Side-chain replacements in a nanobody directed at an HPr family phosphocarrier protein

The site on this target, an HPr family phosphocarrier protein from Opitutaceae, posed a problem of mixed chemistry. Its helices presented small nonpolar side chains among acidic and basic ones, so a binder had to cover a hydrophobic surface while accommodating charges of both signs. All structures and outcomes described here were computed, and none was measured.

Target sequence: MKTKIVRVPWPQGLHLLPAATIVRAAQRFRSSIHVRVGSRMSEATSILGLVVLCATLNTEVRIEIQGEDEREALHAVAACFESDPSTRP

Starting nanobody (VHH) sequence: QVQLVESGGGLVQAGGSLRLSCVVSGSVSNIAFTGWYRQAPGKQRELVAAIPRNGGTDYVDSVKGRFTISKDNAKKTVYLQMNSLKPEDTADYFCNLYSLSLPGGGVWGQGTQVTVSS

Structure prediction before any mutation:
């Protein structure tokens, strides 16, 4: 099992656009992937579940992953919360 | 379109070293990680080393301290320095790139064979 804490980087919080990115990434892996905010939790493959977490800017989010491809899954899902270095000036 | 081409494989005696290279051609954005996998005959492909977005490295326990993954962004090349090679490291080694923007997610190279003799 792998876990990682990331912070919500979007001014509007974990809204539909970033949630869709997370869902797309999570669907590529066989591992069980959950996203936790405080006592609330959602599967990373549920777009409604992610949005309902109501995670706002700078909120700590725990990514919890278990499965045979958990390393790759963690790198992919964590990247959804991180800036893309290839687009920075 | 994105292509990955590996090189640097070969036959080496146990205890020896090899450096694998993976050249990325074409344009790709939103890379989540790049890495090296290996597949021995009759076994499933396994992750060996990865460079996640925004820093760090990740290694499977069996290669920690012996293998080093690195990249040169100017050359669009990912390297795997393999030291203290063991017969158990014999496998076909594949470069991989995973992008959050590509429809299929990942892109694979053709592989390069590494054979470690005792």
């Amino acid at each position: 099992m792998k876990t990682k804490i990331v912070r919500v980087p979007w001014p509007q919080g974990l809204h539909l656009l970033p949630a869709a990115t997370i869902v797309r990434a999570a669907q590529r892996f066989r591992s069980s992937i959950h996203v936790r905010v405080g006592s609330r939790m959602s599967e990373a493959t549920s777009i409604l579940g992610l949005v309902v977490l109501c995670a706002t800017l700078n909120t700590e989010v725990r990514i919890e992953i278990q499965g045979e491809d958990e390393r790759e899954a963690l790198h992919a899902v964590a990247a959804c919360f991180e800036s893309d270095p290839s687009t920075r000036p | 379109q994105v292509q990955l081409v590996e090189s640097g494989g070969g036959l080496v005696q146990a205890g020896g070293s090899l450096r694998l290279s993976c050249v990325v051609s074409g344009s790709v954005s939103n890379i989540a990680f790049t890495g090296w996998y290996r597949q021995a005959p009759g076994k499933q492909r396994e992750l060996v080393a990865a460079i996640p977005r925004n820093g760090g490295t990740d290694y499977v326990d069996s290669v920690k301290g012996r293998f080093t993954i690195s990249k040169d962004n100017a050359k669009k090349t990912v390297y795997l320095q393999m030291n203290s090679l063991k017969p158990e490291d014999t496998a076909d080694y594949f470069c991989n790139l995973y992008s959050l923007s590509l429809p299929g997610g990942g892109v694979w190279g053709q592989g390069t064979q590494v054979t470690v003799s005792s």

Numbering is sequential along each chain rather than by an antibody scheme. Every replacement was made in the binder, and each variant was built on and compared with the current lead, initially the starting design.

1. D58Y replaced a CDR2 aspartate that formed a salt bridge with target R71 and a hydrogen bond with target H75. Placed in the current lead, it appeared highly unfavorable to predicted binding. No reliable complex was obtained, but losing the charge and adding a bulky ring probably disrupted both interactions.

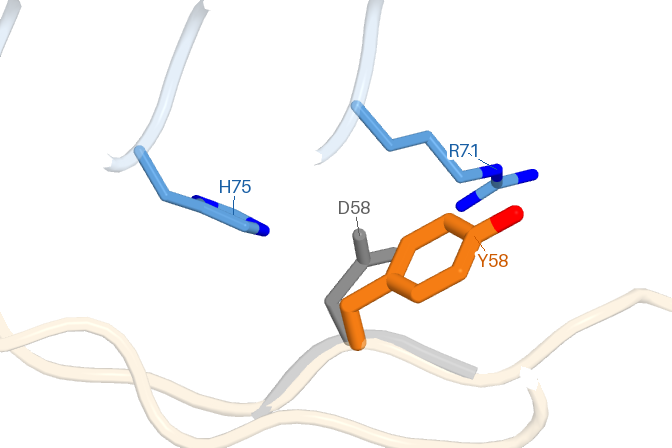
D58Y overlaid on the earlier pose, with the old side chain in gray, the new one in orange, and target R71 and H75 in blue. These views use one predicted model apiece and draw its polar contacts as dashes; the text counts only contacts that most of the models share.

2. R53K+L100Y altered two loops. In CDR2, R53 hydrogen-bonded to the backbone of target A79 and E82 and lay against D84 and P85, while L100 in CDR3 touched target A79 and C80. The variant was predicted to bind much more weakly than the current lead. Its placement was uncertain, and the effects of the two replacements could not be separated.

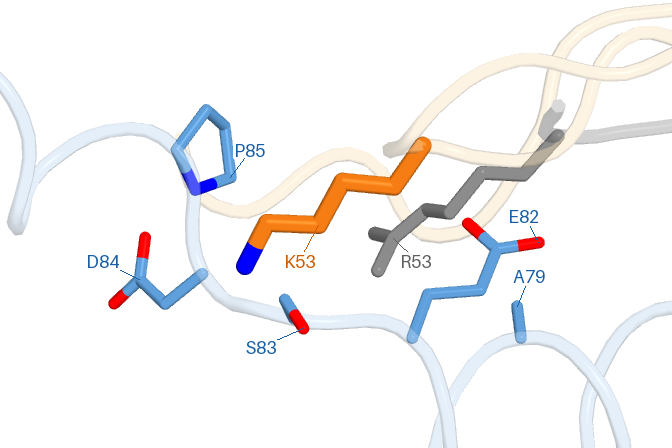
R53K beside target A79, E82, S83, D84 and P85.

3. L100R exchanged only the leucine that met target A79 and C80. This change greatly decreased predicted affinity. No dependable pose emerged, plausibly because a charged group was costly to bury against that nonpolar patch.

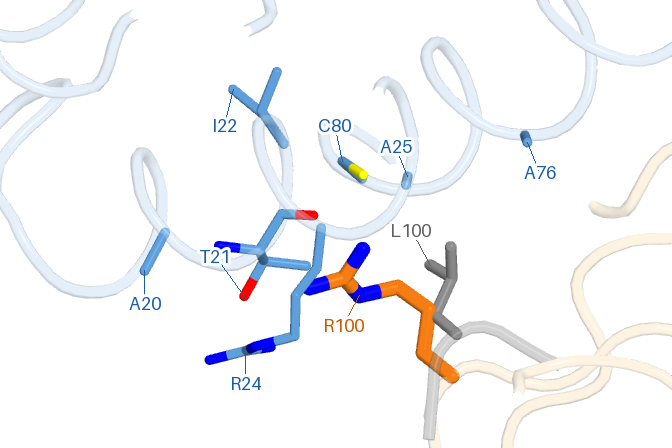
L100R overlaid on the earlier pose, among target residues including T21, R24, A25, A76 and C80.

4. D58N substituted an amide for the carboxylate that engaged target R71 and H75. Against the current lead, the computed result was far worse, with no well-defined binding mode. Since asparagine preserved the size and some hydrogen-bonding ability, the negative charge was probably what mattered.

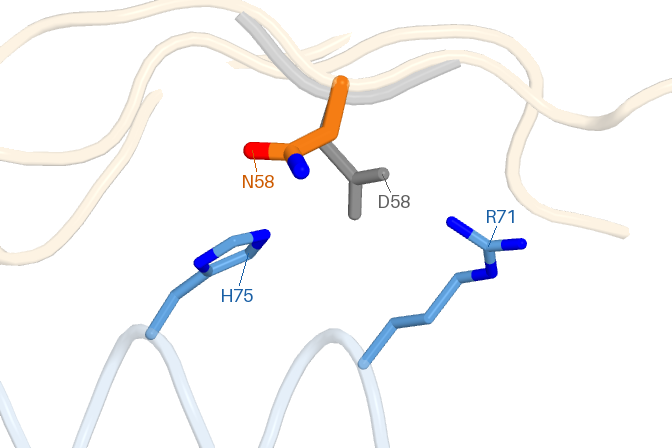
D58N overlaid on the earlier pose, with target R71 and H75.

5. Y59D replaced a CDR2 tyrosine that only grazed target R71. Under this replacement, predicted binding was better, and the variant became the current lead. D59 remained just as peripheral, while binder V60 gained contact with target R71 and binder A32 eased away from target A76. These small shifts did not clearly explain the gain.

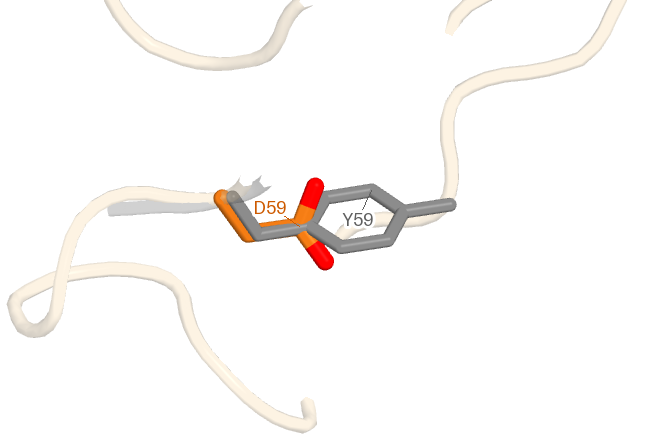
Y59D, with no target residue near enough to be drawn.

6. D59S+Y98R changed the aspartate at the fringe of target R71 and a CDR3 tyrosine resting against target R28, F29 and A76. The variant was predicted to bind about as well as the current lead and was not carried forward. S59 stayed marginal, and R98 retained contact only with target F29. The contacts did not show why this reduced packing was tolerated.

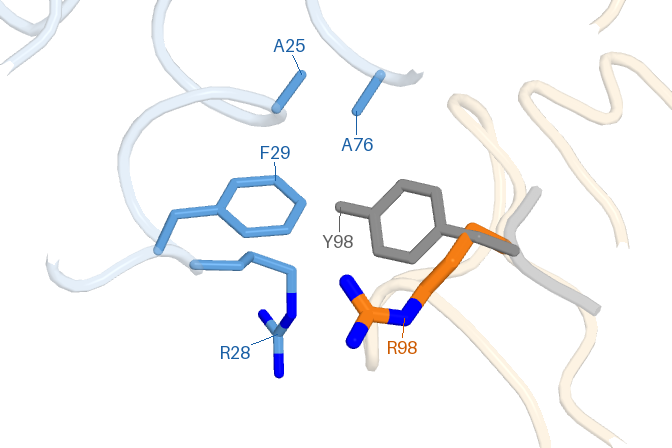
Y98R beside target A25, R28, F29 and A76.

7. R53S shortened the arginine that bonded to the backbone of target A79 and E82 and extended along S83, D84 and P85. In the current lead, it seemed very unfavorable to modelled binding. S53 made only a hydrogen bond to target E82. Binder N30 lost its backbone hydrogen bond to target D84, although binder A32 regained target A76. Serine presumably lacked the reach to hold this target loop.

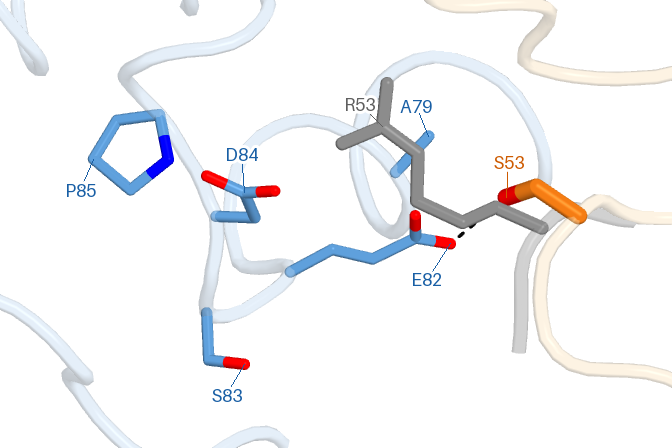
R53S with target A79 and the segment from E82 to P85.

8. N54D+Y98F changed a CDR2 asparagine touching target E82 and removed the hydroxyl from the ring against target R28, F29 and A76. The variant was predicted to bind more tightly than the current lead and succeeded it. D54 formed a salt bridge with target K4, despite lying near the like charge of target E82. F98 kept the tyrosine's contacts and added target A25. Either the ion pair or the more hydrophobic ring could have contributed, and neither was isolated.

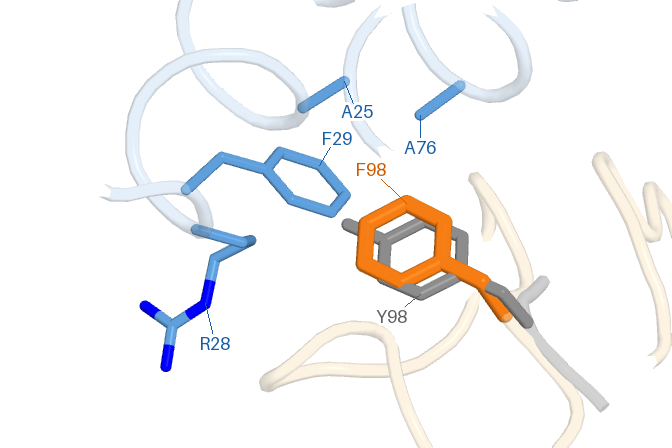
Y98F beside target A25, R28, F29 and A76.

9. F33L+G104V replaced a CDR1 phenylalanine lying against target E72 and H75 and a CDR3 glycine whose backbone hydrogen-bonded to target R28. Together they sharply decreased predicted affinity, and the binder could not be placed reliably. Loss of the flat ring, strain from a branched residue in place of glycine, or both may have been responsible.

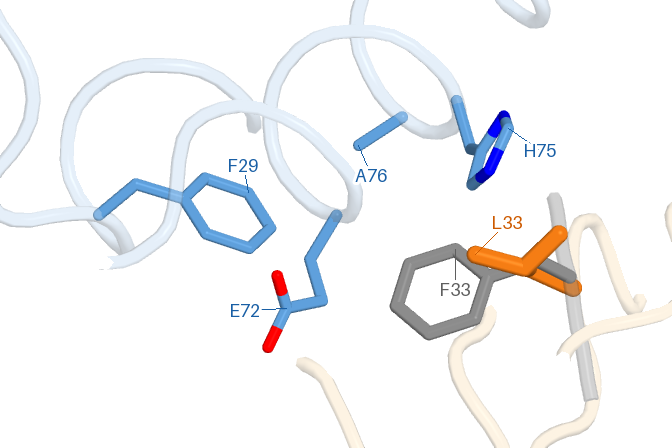
F33L overlaid on the earlier pose, with target F29, E72, H75 and A76.

10. F33R+D54N exchanged the ring against target E72 and H75 and neutralized the aspartate paired with target K4. Relative to the current lead, the prediction was far worse and gave no trustworthy pose. Any attraction between arginine and target E72 apparently failed to offset the combined loss of the ring and the salt bridge.

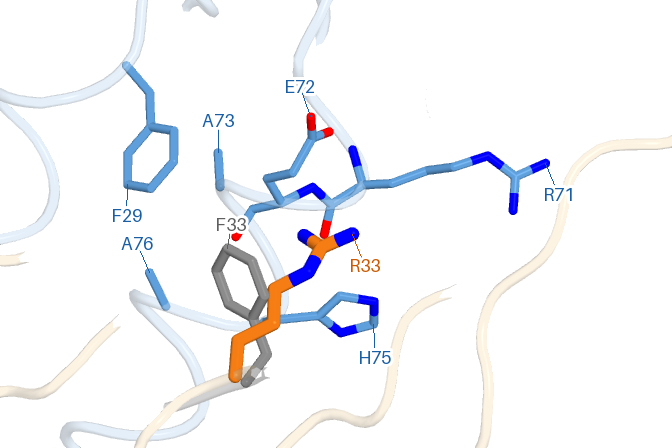
F33R overlaid on the earlier pose, with target F29, R71, E72, A73, H75 and A76.

11. A32V enlarged a CDR1 alanine that lightly brushed target H75, A76 and A79. With valine, modelled binding was much worse. No convincing complex resulted, possibly because the gap beside the target helix was too narrow for a branched side chain.

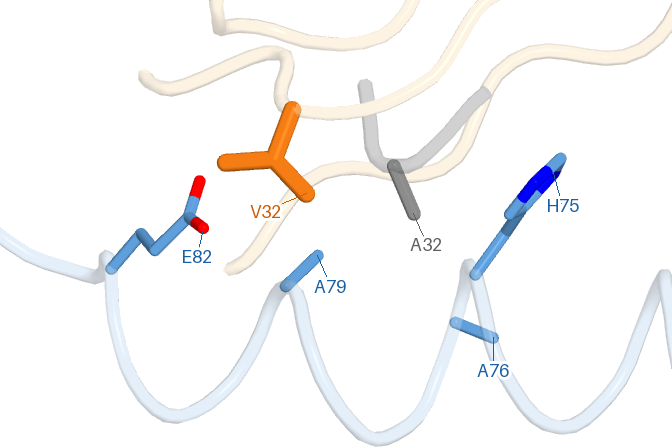
A32V beside target H75, A76, A79 and E82.

12. F33I+D58E replaced the ring contacting target E72 and H75 and lengthened the acid engaging target R71 and H75. The variant was expected to bind far more loosely, and its orientation was unresolved. Glutamate kept the charge but may have mispositioned it, although removal of the ring could equally have explained the result.

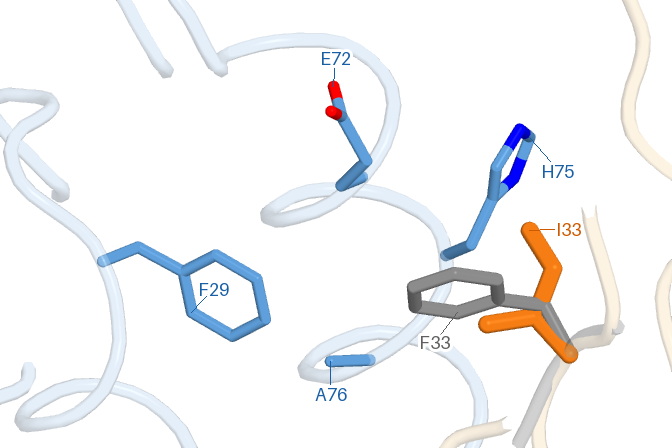
F33I overlaid on the earlier pose, with target F29, E72, H75 and A76.

13. F98M put a flexible chain in place of the ring covering target A25, R28, F29 and A76. In the current lead, this appeared strongly unfavorable to predicted binding. M98 reached only target R28 and F29. The backbones of binder S99 and L100 gained hydrogen bonds to target R28, and L100 also met target A76. This suggested a CDR3 rearrangement that did not make up for the ring.

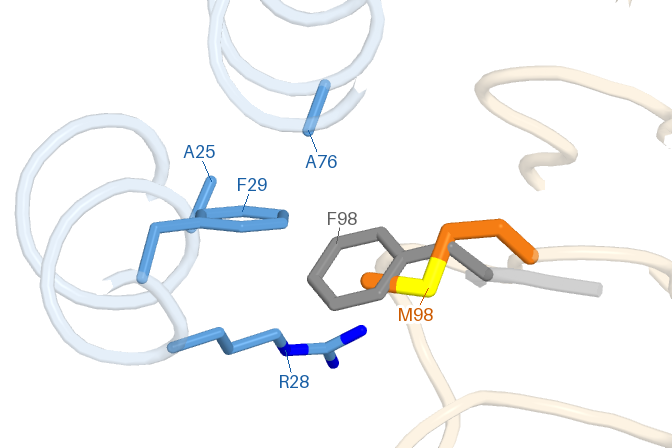
F98M beside target A25, R28, F29 and A76.

14. D59Y restored the original tyrosine at a position whose backbone by then hydrogen-bonded to target R71. The variant was predicted to bind more tightly than the current lead and took its place. Y59 only skimmed target R71, and binder V60 lost contact with that residue. The contacts did not explain why opposite exchanges were favored here and in variant 5, though the intervening N54D+Y98F may have altered the preference.

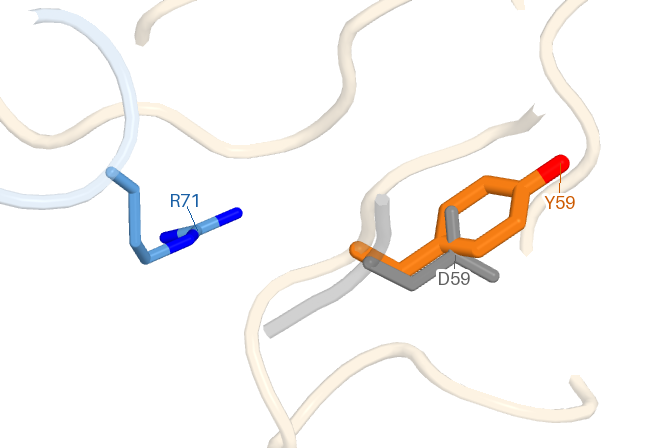
D59Y beside target R71.

15. R53K, this time alone, replaced the arginine that bonded to the backbone of target A79 and E82 and spanned S83 to P85. The change greatly decreased computed affinity. K53 still touched target A79 and E82 but bonded only to the E82 backbone. As with serine, binder N30 lost its bond to target D84 and binder A32 gained target A76. Positive charge thus seemed insufficient without the broad, multi-donor guanidinium group.

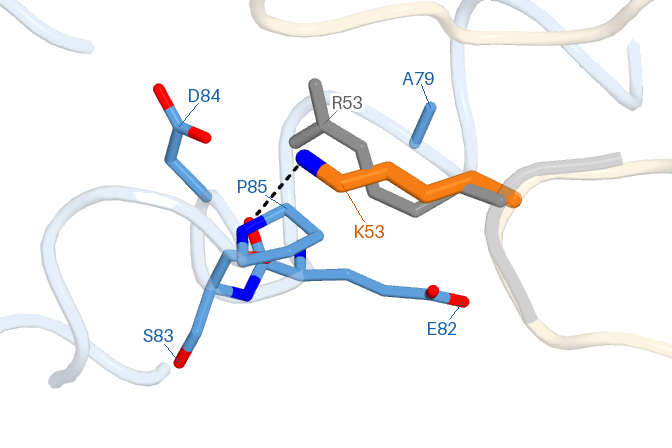
R53K with target A79 and the segment from E82 to P85.

16. F98D introduced an acid where the ring met target A25, R28, F29 and A76. Compared with the current lead, predicted binding was worse. D98 traded that packing for a salt bridge with target R28, and the binder's framework Y37 lost its hydrogen bond to target E72. Binder D54 gained a backbone hydrogen bond to target E82, and binder V60 contacted target R71. The ion pair may have compensated in part, consistent with a smaller penalty than for methionine.

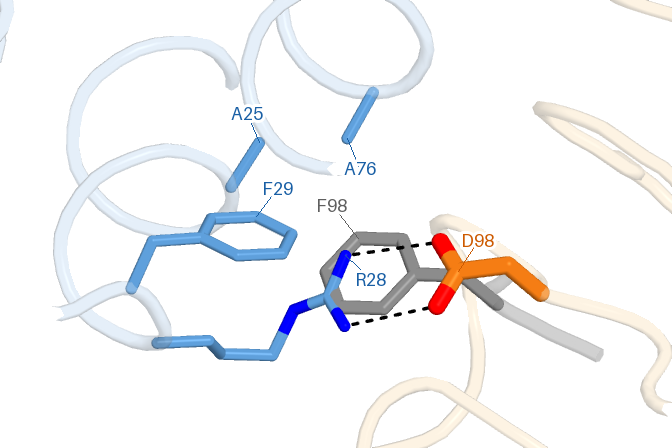
F98D beside target A25, R28, F29 and A76.

17. D58Y was applied to the updated lead, in which the aspartate still paired with target R71 and hydrogen-bonded to target H75. Under this replacement, predicted binding was far worse. As in variant 1, no reliable pose was found, suggesting that the gains elsewhere had not relieved the dependence on this carboxylate.

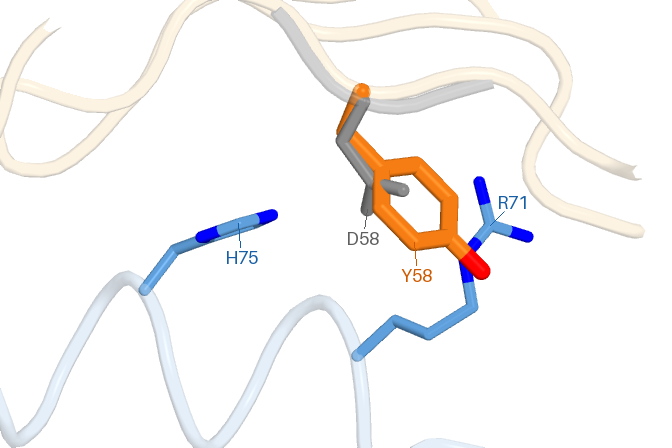
D58Y overlaid on the earlier pose, with target R71 and H75.

The best design overall was variant 14, which differed from the start only by N54D+Y98F because position 59 had reverted. It was predicted to bind far better than the starting nanobody, and its interface was modelled with confidence.

Final sequence: QVQLVESGGGLVQAGGSLRLSCVVSGSVSNIAFTGWYRQAPGKQRELVAAIPRDGGTDYVDSVKGRFTISKDNAKKTVYLQMNSLKPEDTADYFCNLFSLSLPGGGVWGQGTQVTVSS

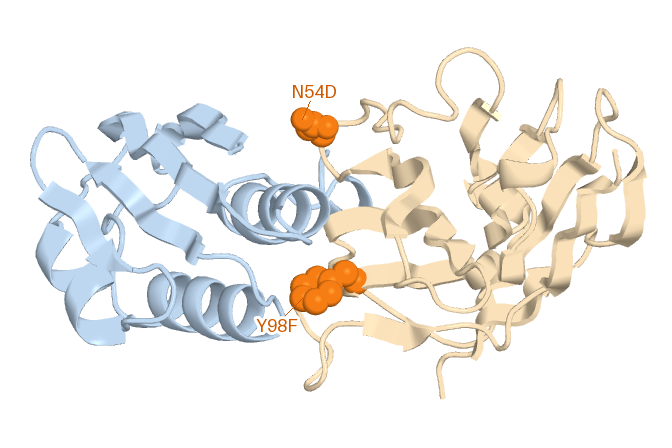
The final complex, with the target in pale blue, the binder in pale orange and the side chains that differ from the start as orange spheres.

For this target, the predictions favored precisely shaped polar anchors in CDR2: arginine at binder position 53 for the backbone of target A79 and E82, and aspartate at 58 for target R71 and H75. Nonpolar coverage came from binder F33 against target E72, H75 and A76, and from binder L100 against target A79 and C80. Phenylalanine at 98, over target A25, R28, F29 and A76, was favored jointly with aspartate at 54, near target K4. Binder N30, Y37 and L47 supplied further contacts but were never varied, and position 59 showed no consistent preference.

The predictions disfavored lysine or serine at binder position 53, neutral residues at 58, valine in place of the small A32, arginine at 100, and methionine or aspartate at 98. Every variant lacking F33 also fared poorly, although each carried a second replacement. At the polar anchors, matching only the charge or only the size of the original side chain did not preserve predicted binding.